# Mutational analysis of a minibinder against the DinG exonuclease domain

The target is the exonuclease domain of the 3'-5' exonuclease DinG from Staphylococcus aureus.

Target sequence: VVDLETTGNQLDFDDIIQIGITFVRNNQIIDTYHSMIRTNLEIPPFIQALTSIEENMLQQAPYFNQVAQEIYDKIKDCIFVAHNVDFDLNFIKKAFKDCNIQYRPKKVIDTLEIFKIAFPTDKSYQLSELAEAHGITLANAHRADEDAATTAKL

Starting binder sequence: MSRLNKILTMSDKEKAKTLEKIVKEALREVKKNGTRKDTKKEARRVKRFIRGMFGSTPELDEVYEELEDEIN

Modelled complex:
């Protein structure tokens, strides 16, 4: 399960600034990966307010190309899972392409679409409420890696 | 769970309330440290982001109006 933070939603103009990955096999978390990702772009004030990621948090972080091969090797044979998956998938595919890596997962699952099917309602369910309903212990959700871990357990 | 993912699962009313708070915080910071031109630039970026991620609903009308006021 992948969760990204970016500088915006414009694929051609924005960068990944945080990546969290939770690896699941047989309904168990078997591994996690997390990295802040350094960018030469300024982080817009709206994105800082939305994500709580500030530029000082990225100063010692690797650029994506420095971790790209490691991440690819970990996910190349996995089902790609994310909440609102088109966002995360498109950004990670472009980041890999910029590093001359072609990432084409065989299967893709969107947990937001699963949530809408499983719990149709007049009220939206938050991911934390869905995790609780299925007996999943929610970790602190202040970072992408924590959100990815919660999503994977669903 | 990222804050964006949490917002995406909210009701339309809760989305608008949460997004309005974040927009006001962002615009306050830009106005504190930047120019009128900087504020317009940020408002345009925020409008594009929210439209792309959340679309247009009646609940978001006030958020978009606030952004348009800063752009114009």
């Amino acid at each position: 399960v992948v969760d990204l933070e970016t500088t915006g939603n414009q694929l051609d103009f924005d960068d990944i600034i945080q990546i969290g990955i939770t690896f699941v096999r047989n309904n168990q978390i078997i591994d996690t990966y997390h990295s802040m990702i350094r960018t030469n772009l300024e982080i817009p004030p709206f994105i800082q307010a939305l994500t709580s990621i500030e530029e000082n948090m990225l100063q010692q972080a690797p650029y994506f190309n420095q971790v790209a091969q490691e991440i690819y090797d970990k996910i190349k044979d996995c089902i790609f899972v994310a909440h609102n998956v088109d966002f995360d998938l498109n950004f990670i595919k472009k980041a890999f392409k910029d590093c001359n890596i072609q990432y084409r997962p065989k299967k893709v699952i969107d947990t937001l679409e699963i949530f809408k099917i499983a719990f149709p309602t007049d009220k939206s369910y938050q991911l934390s409420e869905l995790a609780e309903a299925h007996g999943i212990t929610l970790a602190n959700a202040h970072r992408a890696d924590e959100d990815a871990a919660t999503t994977a357990k669903l | 769970m990222s804050r964006l993912n949490k917002i995406l699962t909210m009701s339309d009313k809760e989305k608008a309330k949460t997004l309005e708070k974040i927009v006001k915080e962002a615009l306050r910071e830009v106005k504190k440290n930047g120019t009128r031109k900087d504020t317009k630039k940020e408002a345009r970026r925020v409008k594009r982001f929210i439209r792309g991620m959340f679309g247009s609903t009646p609940e978001l009308d006030e958020v978009y109006e606030e952004l348009e006021d800063e752009i114009n």

All structures and effects described here are computed predictions, and none has been tested by experiment.

## Step 1: T9I and V46Y

T9I with V46Y gives a large predicted impairment relative to the starting design, which remains the reference. In the reference, binder T9 in helix 1 rests against target H83, and binder V46 in helix 3 against target F46. The variant cannot be placed reliably on the target. Tyrosine may be too bulky for the space valine fills, but the two mutations are not separated.

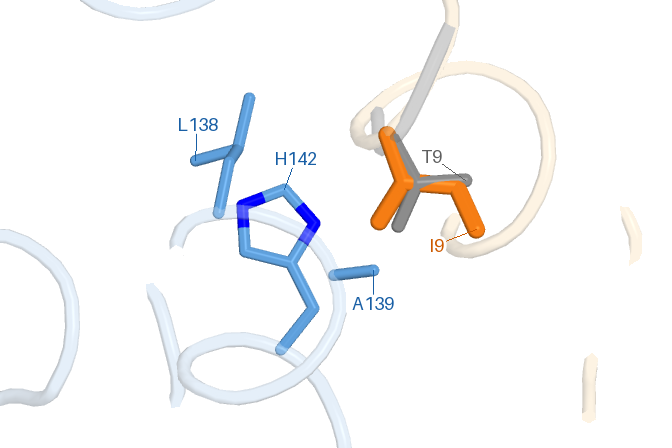
T9I with target L138, A139 and H142, the old binder overlaid on the new pose (old side chain gray, new side chain orange, target residues blue). Here and below, any dashes link polar atoms that lie close in one sampled model; the discussion ignores those that don't recur across predictions.

## Step 2: M10Y and R45I

By the model's reckoning, the M10Y/R45I variant is a weaker binder than the reference, and it is dropped. Binder M10, in a loop, grazes target S124 and Q126, whereas tyrosine finds no lasting partner. At position 45 in helix 3, isoleucine meets target P44 just as arginine does. Elsewhere, binder M1 gains contacts, but binder I22 loses target A49 and L50, and that loss of nonpolar packing may contribute to the decline.

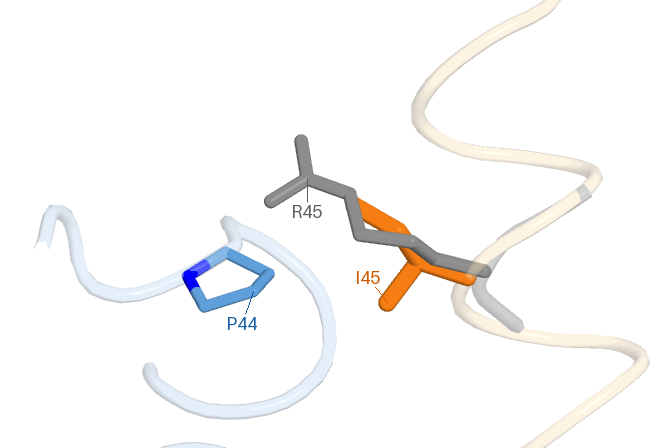
R45I with target P44.

## Step 3: R3Y and E42A

With R3Y and E42A, the binder is predicted to grip the target far worse, so the reference stands. Binder R3 in helix 1 originally hydrogen-bonds to the backbone of target A49 and lies against target L50. Binder E42 in helix 3 touches target P45 and hydrogen-bonds to the backbone of target F46. The variant has no dependable binding mode. Replacing side chains that hold the target backbone is a plausible cause, although either mutation could be responsible.

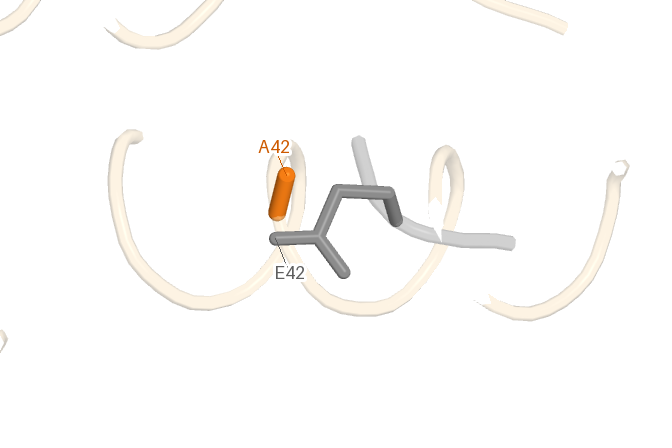
E42A, the old binder overlaid on the new pose, with no target residue near enough to draw.

## Step 4: I22L and M53Q

In the presence of I22L and M53Q, modelled binding appears essentially unaffected, and the reference is kept. Leucine at position 22 in helix 2 covers the same hydrophobic patch as isoleucine: target F46, A49 and L50. In helix 3, binder M53 sits against target F87, while glutamine only brushes target N9, N84 and F87. Binder T9 also loses target H83, but new backbone hydrogen bonds between binder M1 and target D3 and H134 may compensate.

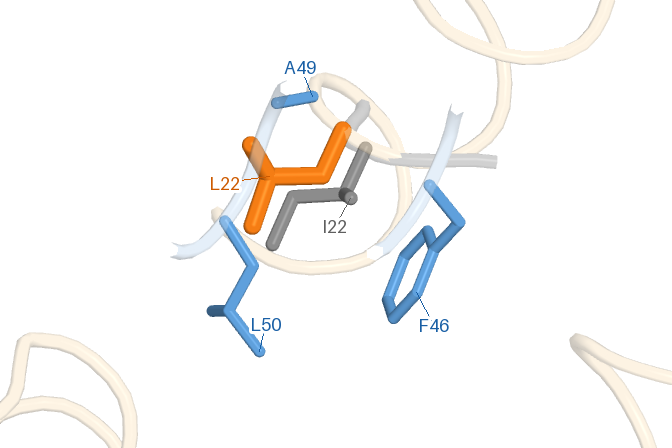
I22L with target F46, A49 and L50.

## Step 5: R3K

Where R3K is made, predicted affinity is roughly preserved, and the mutation is not adopted. Lysine keeps the contact with target L50 and hydrogen-bonds to target S52 in place of the A49 backbone. Nearby, binder S2 trades its bond to target D3 for contact with target A144 and D147, and binder K6 bonds to the backbone of target H142. Either long, positively charged side chain seems to serve at position 3.

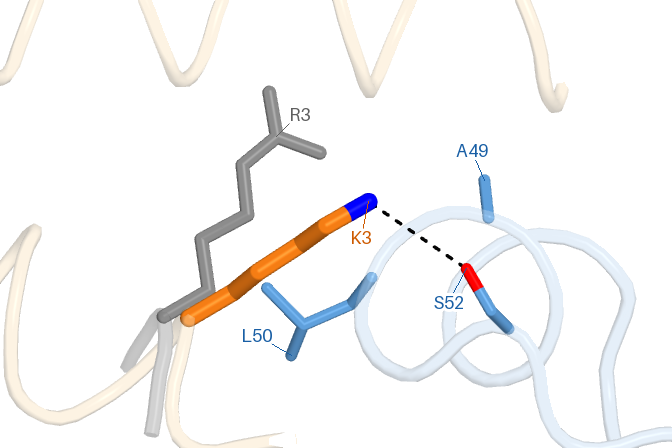
R3K with target A49, L50 and S52.

## Step 6: M53T

M53T seems to hurt binding in the prediction and is set aside. Threonine forms a hydrogen bond to target N9 but gives up methionine's contact with target F87. Binder N5 and R48 also lose their packing against target H83 and Q10, respectively. A short, branched side chain probably cannot reach the aromatic ring, which the longer glutamine of step 4 still grazes.

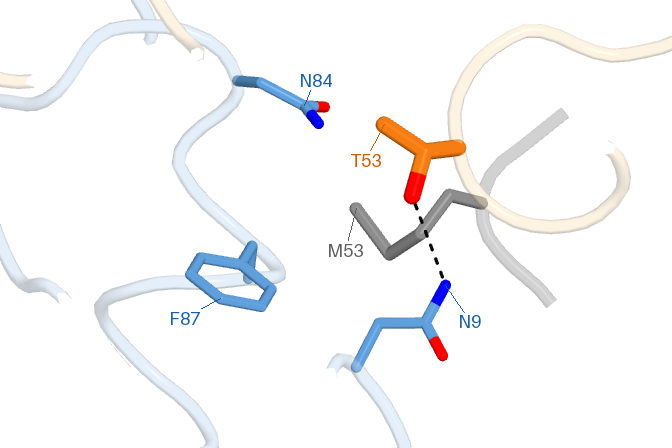
M53T with target N9, N84 and F87.

## Step 7: T9W and F49L

T9W with F49L brings a severe computed impairment, leaving the reference unchanged. Binder F49 in helix 3 normally nestles among target G8, N9, F46, I47 and L50, with a backbone hydrogen bond to target N9. No trustworthy arrangement emerges for the variant. Leucine may underfill that site, or tryptophan may crowd the area around target H83, which binder T9 touches.

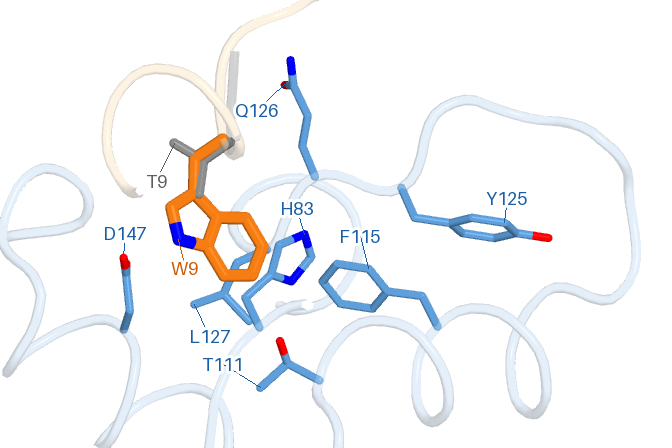
T9W with target residues including H83, F115, Y125 and L127, the old binder overlaid on the new pose.

## Step 8: I22L and E29H

The model rates the I22L/E29H variant a stronger binder than the reference, and it becomes the new reference. Binder L22 again covers target F46, A49 and L50, and position 29, also in helix 2, has no persistent target contact before or after. Binder N5 loses its hydrogen bond to target D3. These contacts do not explain the gain, and neither mutation is tested alone.

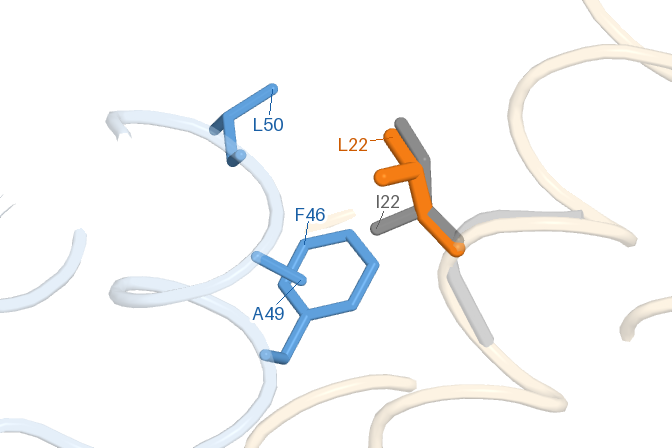
I22L with target F46, A49 and L50.

## Step 9: E25V and F49H

With E25V and F49H, the binder is expected to hold the target far less well, and both mutations are discarded. Valine at position 25 in helix 2 keeps glutamate's contact with target A49. Histidine at position 49 touches only target P44 and I47, losing phenylalanine's contacts with target G8, N9, F46 and L50. The binder shifts, and its R3 releases the backbone of target A49. A smaller, more polar ring probably suits this largely hydrophobic site poorly, though E25V may contribute.

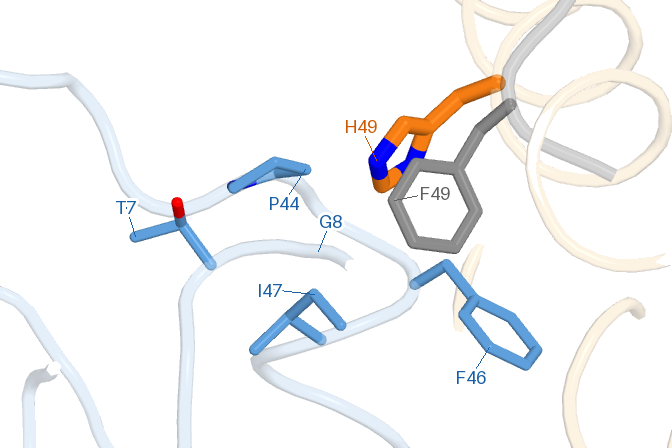
F49H with target T7, G8, P44, F46 and I47, the old binder overlaid on the new pose.

## Step 10: R3W and F49Y

In the presence of R3W and F49Y, predicted binding is greatly diminished, and the reference is retained. Tyrosine reproduces the contacts of binder F49. Tryptophan at position 3 lacks arginine's bond to the backbone of target A49 and only skims target L50. Binder S2, L8 and T9 also lose interactions with target D3, N84 and H83, respectively. This suggests a disturbance around helix 1, but a cost for burying the tyrosine hydroxyl cannot be excluded.

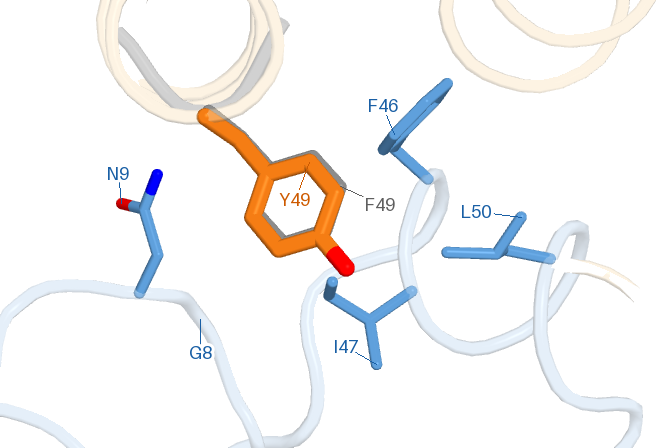
F49Y with target G8, N9, F46, I47 and L50.

## Step 11: T9D

Where T9D is made, computed affinity climbs, and the mutation joins I22L and E29H in the reference. Threonine simply rests against target H83, whereas aspartate keeps that contact, adds a hydrogen bond to the histidine and also touches target F115. A carboxylate is a good acceptor for an imidazole NH, so the new bond is a likely source of the gain.

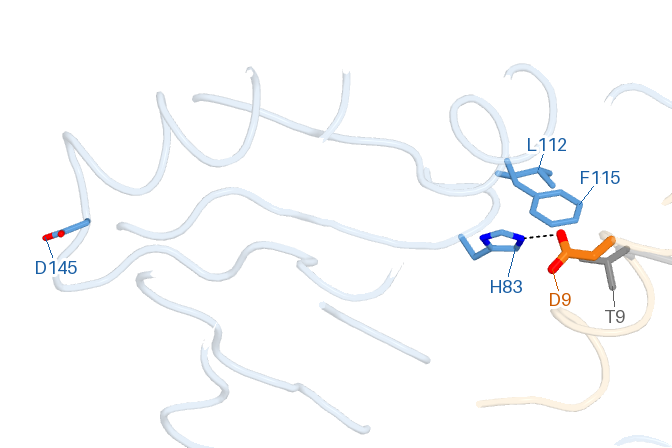
T9D with target H83, L112, F115 and D145.

## Step 12: E42I

E42I seems to hurt modelled binding severely and is rejected. The model finds no reliable placement for this variant. Binder E42 touches target P45 and bonds to the backbone of target F46 near the start of a helix, where exposed NH groups welcome a carboxylate. Isoleucine cannot accept such a bond, nor can the alanine of step 3, so both results fit an anchoring role for glutamate.

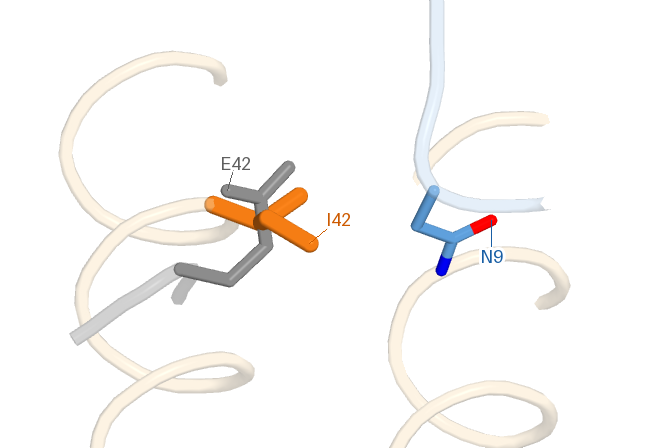
E42I with target N9, the old binder overlaid on the new pose.

## Step 13: L8F and R45Q

L8F with R45Q amounts to a predicted impairment, and neither is carried forward. In helix 1, phenylalanine settles against target N84 and L112, which binder L8 only grazes. Glutamine at position 45, however, retains little of arginine's contact with target P44, and binder S2 loses its backbone bond to target D3. These losses may outweigh the added packing and a new backbone bond between binder S11 and target K123.

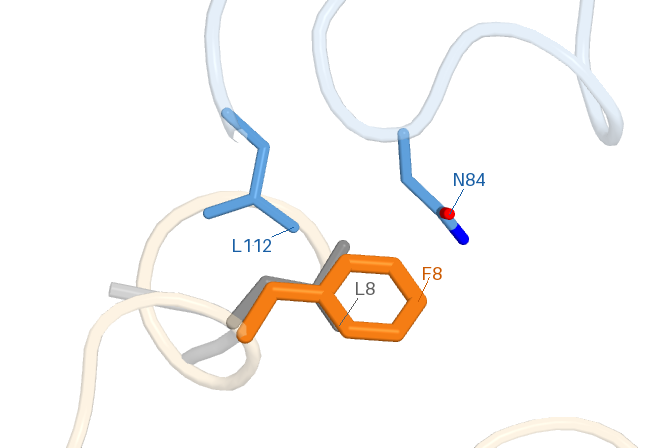
L8F with target N84 and L112.

## Step 14: L4R and E65Q

By the model's estimate, the L4R/E65Q variant is a slightly stronger binder than the reference, which it replaces. Binder L4 in helix 1 makes only glancing contact with target L50. Arginine instead forms salt bridges with target D3 and D88, hydrogen-bonds to the backbone of target L4 and lies against target F87. Binder R48 gains a backbone bond to target N9, while position 65 in helix 4 has no stable target contact in either form. Charge pairing is a plausible source of the small gain, although L4R is not tested alone.

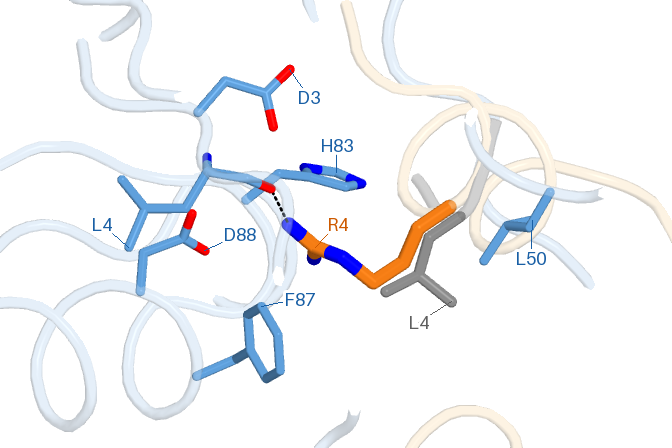
Binder L4R with target D3, L4, L50, H83, F87 and D88.

## The design with L4R, T9D, I22L, E29H and E65Q

The step 14 variant is the best overall. It is predicted to bind far better than the starting design, and its interface is modelled with confidence.

Final binder sequence: MSRRNKILDMSDKEKAKTLEKLVKEALRHVKKNGTRKDTKKEARRVKRFIRGMFGSTPELDEVYQELEDEIN

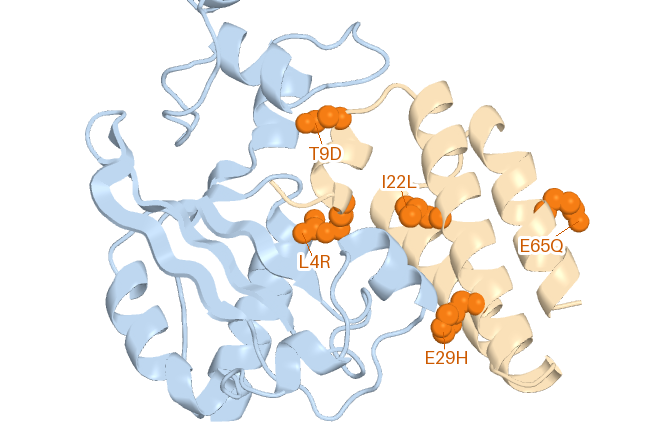
The whole final complex, with the target pale blue, the binder pale orange and side chains that differ from the start as orange spheres.

## What the target wants from a binder

The predictions favor a hydrophobic face over target F46, I47, A49 and L50, built from binder F49 together with L22, V23, A26, V46 and I50. Phenylalanine appears best at position 49, since every variant replacing it fares far worse, though each carries a second mutation. Position 22 accepts leucine or isoleucine, and position 53 seems to need a side chain long enough to reach target F87.

Around this face, the predictions favor matched polar partners on the binder: glutamate at 42 for the backbone of target F46, aspartate at 9 for target H83, arginine or lysine at 3 and, more tentatively, arginine at 4 for target D3 and D88. They argue against a nonpolar residue at 42 and threonine at 53. On the weaker evidence of paired mutations, they also discourage aromatic residues at 3 or 46, large hydrophobic residues at 9 and replacement of binder R45.